User: The target is a SPOR domain-containing protein from Brevundimonas, possibly just one domain of it: PAREPARTAARAPAGRWAVQVGAFRDEKVANDWLTELNRRFRTQFAAAERNVQTAGDWYRSRFTGLTETGAKSACEALAERRVTCMVIGPD

The starting binder is an antibody Fv: VH: EVQLQQSGVELVRAGSSVKMSCKASGYTFTNSESNWVKQRPGQGLEWIGYNYPGNGNIAYNEKFKGKTTLTVDKSSSTAYMQLRSLTSEDSAVYFCARQNKNMTPGYLDYWGQGTTLTVSS VL: DIQMTQIPSSLSASLGDRVSISCRASQDVYNLLNWYQQKPDGTIKLLIYFTRLLQSGVPSRFSGSGSGTDYSLTISNLEQEDIATYFCQQSESNIWTFGGGTKLEIK

A model of the two together, with the target as the first chain:
């Protein structure tokens, strides 16, 4: 029968946390912003996915797939450079 | 409607200090940075620094650190800039301008009308 | 500090013309490049932020473009009200800097 699951195989996906770094009325701009921030803050976002979330009239620029600690430290780094950053928890 | 109303013209003697004001209306004062910009006659624009009443952060362009003090009064939604030890090099128009912290990237979306400072010897 | 170089420093053009103003940064500013208009009475308004986004109320004859270190502002169908000095500004660094300005006159 099945052997005991490997400890690493039961690990949840790396992150359910995200950061929102902008909101724009133009989808291309929302994506461009993520591209520029990913280039500039590579360490903070290396393991993140870039997503643009539609919310009403807005396109929200988000880095997803972060751990709680990763999201909070990313926003700290962005705040040092006066870049807007909002931590978004799971849900 | 967002408005930034600056205090009036200042004519002051060299060596003295001046404090000018920038009264904000039409937005939540604590959600925006109040920035200050200098323009000498016929010259370009120099960023002086900002004060963010939302968390109390203040930063200065290094060129202005010994010259300027930035303060705010949250109850009156007013930002202040004090210039000390005035010289003729301080004669300029000084603008306050807003950066809305709810929007990125950084930019100065509304500007006051400017305060003209003339320093006489 | 990031040096911002605007060319030309002054410009004379006719009503209805299309003009462009160049702004070069001494290093990459990651599209964090804004344009401001200063009218002859001294008042300043934001025109364009993040390289190409128009501020509310700005006519569509204004446009911006560029990336990296090289940016431009283009004004199509020049009107009398466009007499002004135009400034670029980078917001990438902790010390924000402006270009030297371009004074536009209409002959």

Where do they meet?

Advisor: The site spans a helical stretch of the target from Lys28 to Arg40, a strand from Val21 to Phe24, and a patch from Glu80 to Thr84. All structures and binding outcomes here are predicted from modelled interfaces, not measured.

Numbering is sequential along each chain. Antibody residues are marked heavy or light, and the rest belong to the target. Each round is compared with the template, the best design so far.

User: What does heavy K101H do?

Advisor: Predicted binding is weaker. Heavy Lys101, in CDR-H3, hydrogen-bonds to Thr84 through its backbone. Histidine has the same backbone atoms, but the mutant cannot be placed reliably, so the cause is unclear.

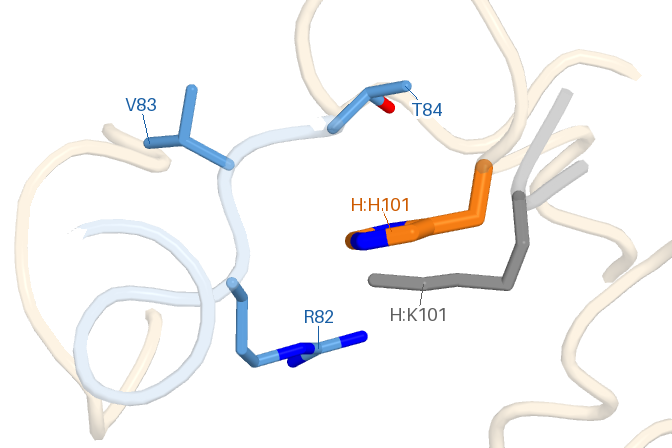
Heavy K101H beside Arg82, Val83 and Thr84, with the old side chain gray, the new one orange and target residues blue. Each close-up shows one of several predicted models, with close polar atoms joined by dashes; some don't hold up in repeat predictions, and the text doesn't count them.

User: And light N94D, in CDR-L3?

Advisor: It also weakens predicted binding. Light Asn94 only grazes Glu80, Arg81 and Arg82. An added negative charge could attract the arginines or repel the glutamate, and the mutant's pose is too uncertain to tell.

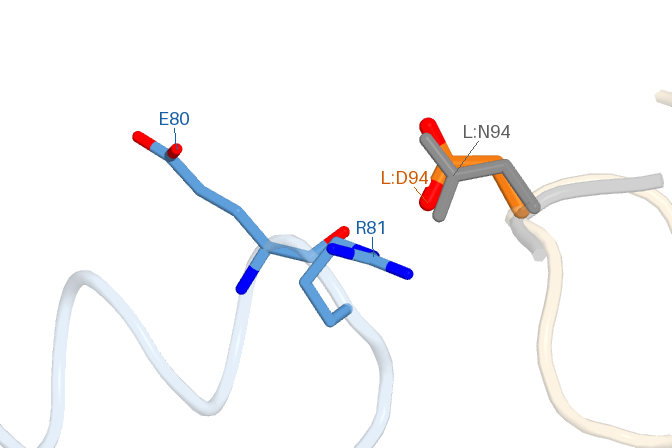
Light N94D near Glu80 and Arg81.

User: What about heavy Y50E?

Advisor: Predicted binding is weaker, and no dependable pose emerges. Heavy Tyr50, in CDR-H2, rests against Arg82. Glutamate offers a complementary charge, but probably cannot replace the ring's broad surface.

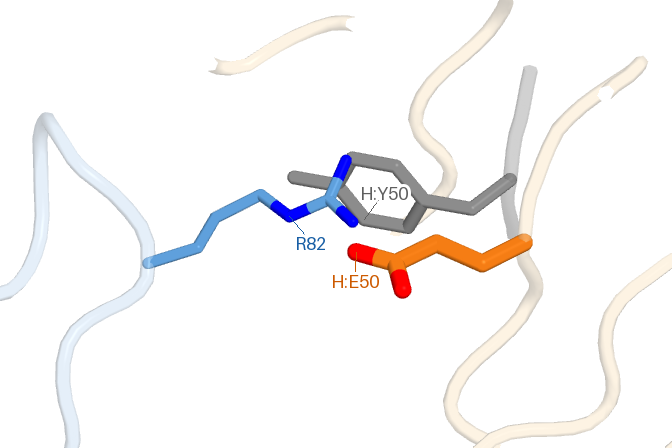
Heavy Y50E next to Arg82.

User: How does heavy M103R fare?

Advisor: Predicted binding is essentially unchanged, so the template stays. Methionine and arginine both just brush Thr84 from CDR-H3. Heavy Thr104 gains a contact with Val83, without evident benefit.

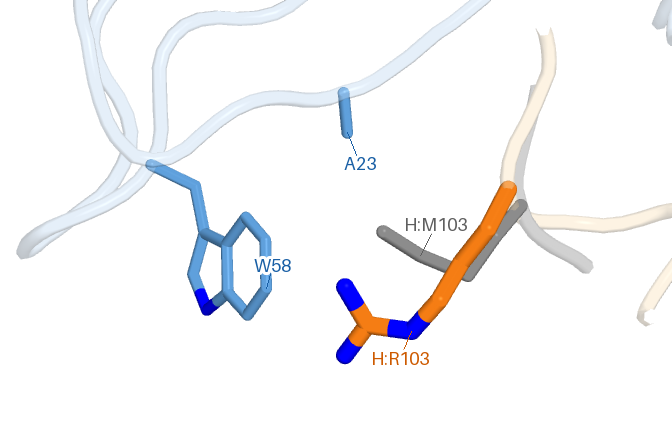
Heavy M103R with Ala23 and Trp58.

User: What happens with light R52K?

Advisor: The prediction is for weaker binding. Light Arg52, in CDR-L2, forms a salt bridge with Asp32 while lying near the like-charged Lys28. Lysine's contacts cannot be modelled with confidence, but keeping the charge appears insufficient.

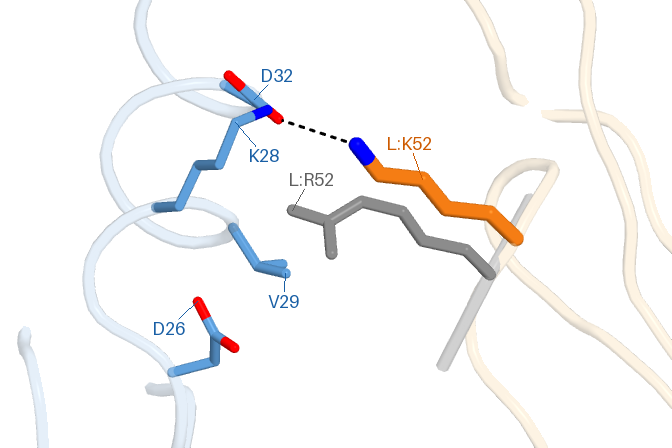
Light R52K among Asp26, Lys28, Val29 and Asp32.

User: And heavy E33S?

Advisor: Predicted binding weakens, with no trustworthy pose. Heavy Glu33, in CDR-H1, makes a salt bridge with Arg82, which a short, neutral serine cannot reproduce.

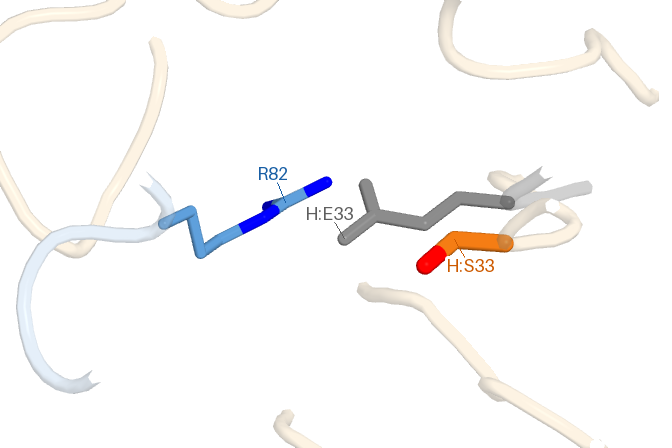
Heavy E33S beside Arg82.

User: What does heavy P105L do?

Advisor: Predicted binding is much stronger, and this becomes the template. Like proline, heavy Leu105 lies against Phe24 and Trp33. Its branched hydrocarbon may fit those rings better, and removing proline may let CDR-H3 resettle.

Indeed, heavy Thr104 gains contact with Gly22 and a hydrogen bond to the Ala23 backbone. The improvement comes despite heavy Lys101 nearing the like-charged Arg82, and despite lost hydrogen bonds from heavy Asn35 to Arg82 and from heavy Lys101 and heavy Thr104 to Thr84.

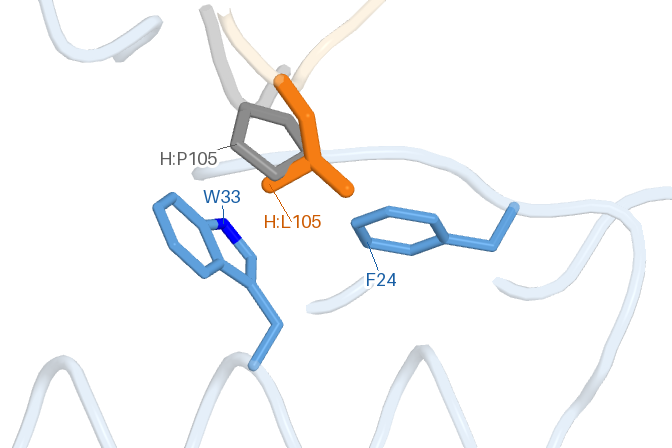
Heavy P105L against Phe24 and Trp33.

User: What about its neighbour, with heavy T104Y?

Advisor: That makes predicted binding much weaker. Heavy Thr104 nestles against Gly22, Phe24 and Trp33 and bonds to the Ala23 backbone. Tyrosine instead lies along Gln20 to Ala23 and Thr84, hydrogen-bonding to Gln20. It leaves both aromatic partners, suggesting it is too bulky for threonine's niche.

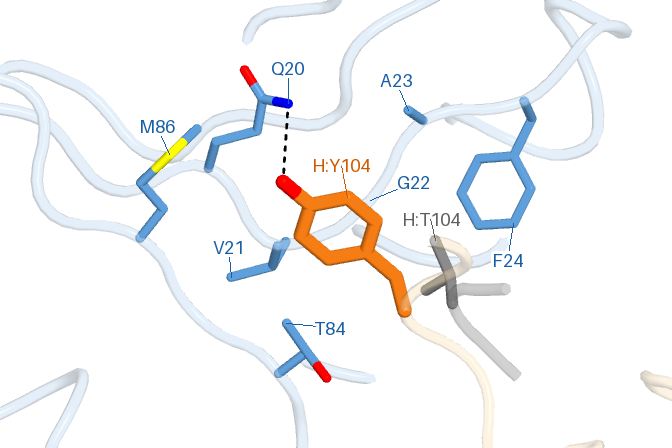
Heavy T104Y with Gln20 through Phe24, Thr84 and Met86.

User: How does heavy E33R turn out?

Advisor: Binding is predicted to be far weaker. The salt bridge disappears, and the new arginine hardly meets Arg82. Heavy Thr104 also loses Gly22 and its bond to Ala23, although light Asn94 picks up contacts with Arg82. Together with the serine result, this suggests that Arg82 needs an acidic partner here.

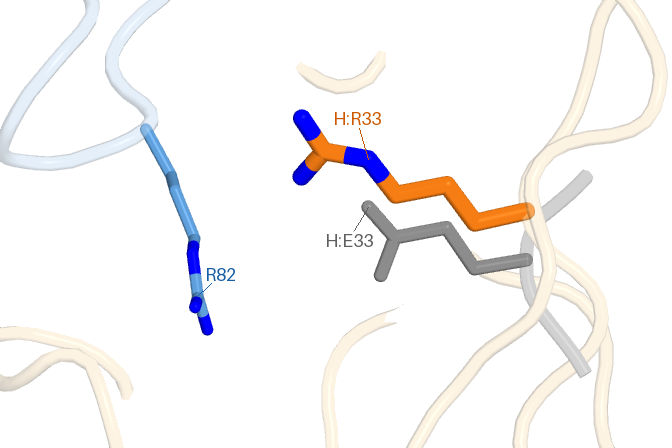
Heavy E33R near Arg82.

User: And light N31K, in CDR-L1?

Advisor: Predicted binding is stronger, so the mutation joins the template. Both side chains lie against Glu36. No salt bridge appears, so the contacts alone do not explain the gain, though a positive charge plausibly suits this acidic neighbour.

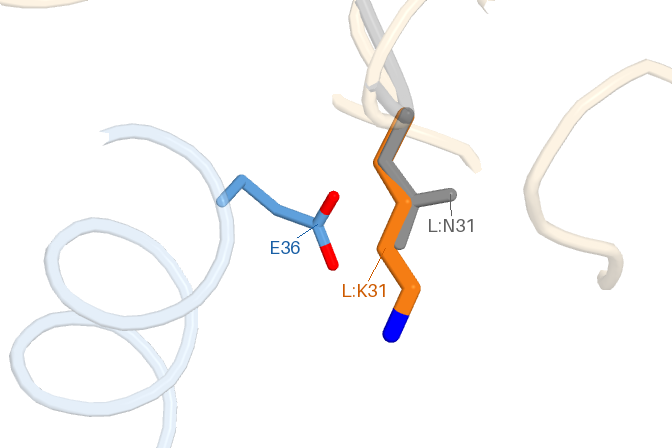
Light N31K beside Glu36.

User: What comes of light F50I?

Advisor: Much weaker predicted binding, with no reliable placement. From CDR-L2, light Phe50 covers Val29, Asp32 and Trp33. Isoleucine is also hydrophobic, so the ring's size and flatness probably matter.

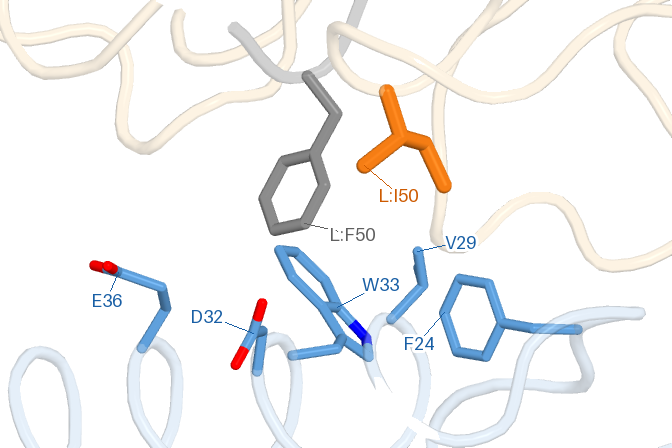
Light F50I with Phe24, Val29, Asp32, Trp33 and Glu36.

User: What about heavy T104N?

Advisor: Predicted binding is weaker. Asparagine keeps Trp33 and hydrogen-bonds to Thr84 and the Val21 backbone, but gives up Gly22, Phe24 and the Ala23 bond. Heavy Leu105 loses Phe24 too. The new polar contacts, including a salt bridge from light Lys31 to Asp32, apparently do not repay the lost packing.

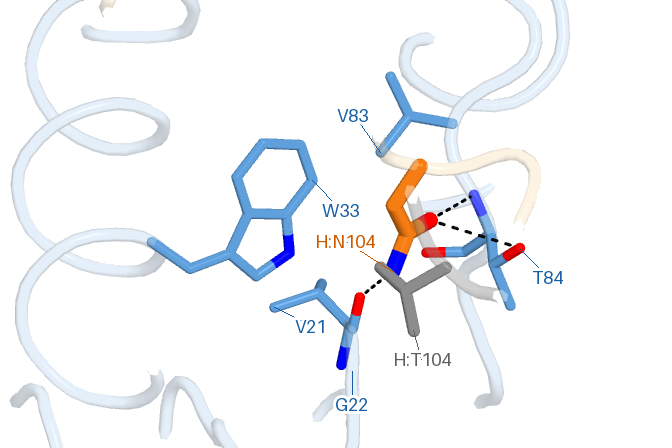
Heavy T104N with Val21, Gly22, Trp33, Val83 and Thr84, the old binder overlaid on the new pose.

User: And light R52Y?

Advisor: This strengthens predicted binding and is carried forward. Tyrosine trades the salt bridge with Asp32 for a hydrogen bond, adds packing against Val29 and removes the positive charge near Lys28. That combination may explain why it helps where lysine, still charged and lacking a ring, does not.

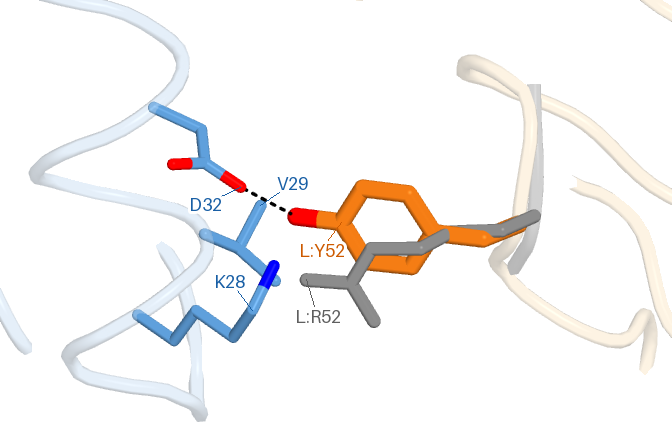
Light R52Y among Lys28, Val29 and Asp32.

User: What does light Y30S do?

Advisor: Predicted binding becomes weaker. Light Tyr30, in CDR-L1, leans on Arg39 and Arg40, whereas serine only skims them and Glu36. It seems too small to supply that surface.

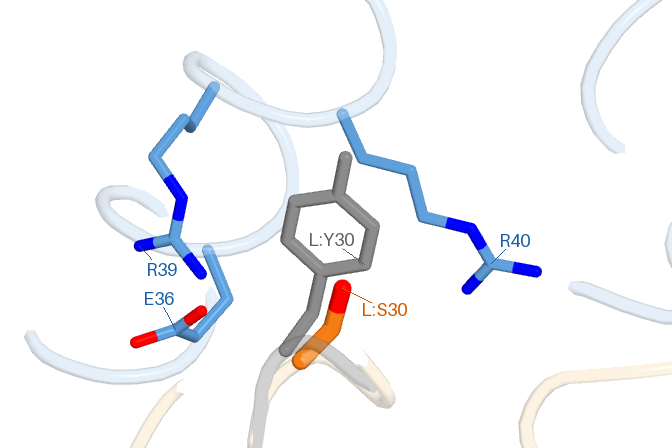
Light Y30S near Glu36, Arg39 and Arg40.

User: How about heavy T104F?

Advisor: The model gives weaker binding. Phenylalanine keeps Gly22 and Phe24 and adds Val21, but loses Trp33. A hydrogen bond from light Asn94 to the Glu80 backbone, present in the current template, also goes. Tyrosine, asparagine and phenylalanine each miss part of threonine's packing, which suggests its compact shape matters.

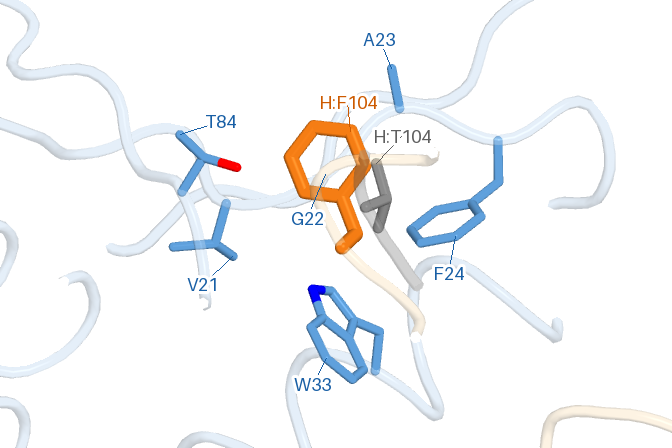
Heavy T104F with Val21 through Phe24, Trp33 and Thr84.

User: And light Y30L?

Advisor: Predicted binding is weaker here as well. Leucine touches Glu36 and Arg40 but no longer Arg39, and light Glu92 loses its packing and backbone hydrogen bond with Arg40. As with serine, the likely shortfall is a ring broad enough to meet both arginines.

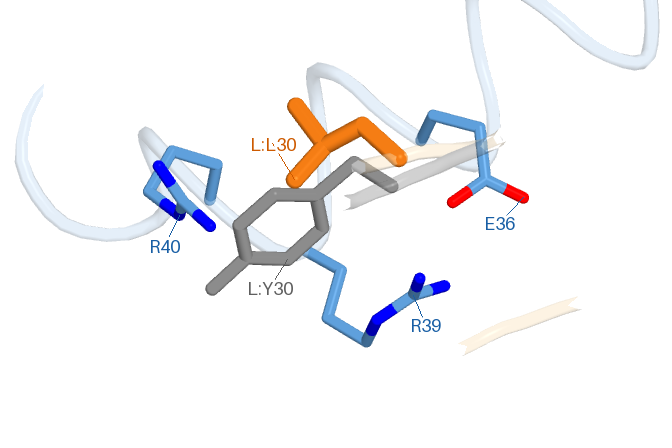
Light Y30L beside Glu36, Arg39 and Arg40.

User: Which design is best overall?

Advisor: The one carrying heavy P105L, light N31K and light R52Y. Its predicted binding is much stronger than the starting design's, and its interface is confidently modelled.

Its sequence is: VH: EVQLQQSGVELVRAGSSVKMSCKASGYTFTNSESNWVKQRPGQGLEWIGYNYPGNGNIAYNEKFKGKTTLTVDKSSSTAYMQLRSLTSEDSAVYFCARQNKNMTLGYLDYWGQGTTLTVSS VL: DIQMTQIPSSLSASLGDRVSISCRASQDVYKLLNWYQQKPDGTIKLLIYFTYLLQSGVPSRFSGSGSGTDYSLTISNLEQEDIATYFCQQSESNIWTFGGGTKLEIK

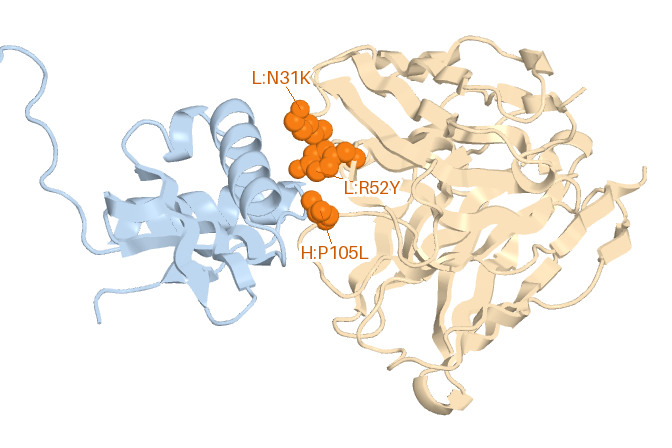
The final complex, with the target pale blue, the binder pale orange and side chains that differ from the start as orange spheres.

User: So what does this target want from a binder?

Advisor: The predictions favor close packing around Phe24, Val29 and Trp33, with leucine at heavy 105, a compact threonine at heavy 104 and an aromatic ring at light 50. Along the same helix, they favor tyrosine at light 52 for Val29 and Asp32, and lysine at light 31 beside Glu36.

The target's arginines appear to want both acids and rings. Heavy Glu33 and heavy Tyr50 meet Arg82, while light Tyr30 spans Arg39 and Arg40. Light Asp28 pairs with Arg39, and light Glu92 with Arg40 and Arg81, though no round tests those two acids.

The predictions argue against enlarging heavy 104, removing or reversing the charge at heavy 33, and giving up the rings at heavy 50, light 30 or light 50. They also disfavor histidine at heavy 101, lysine at light 52 and aspartate at light 94, so a nearby opposite charge alone is a poor guide.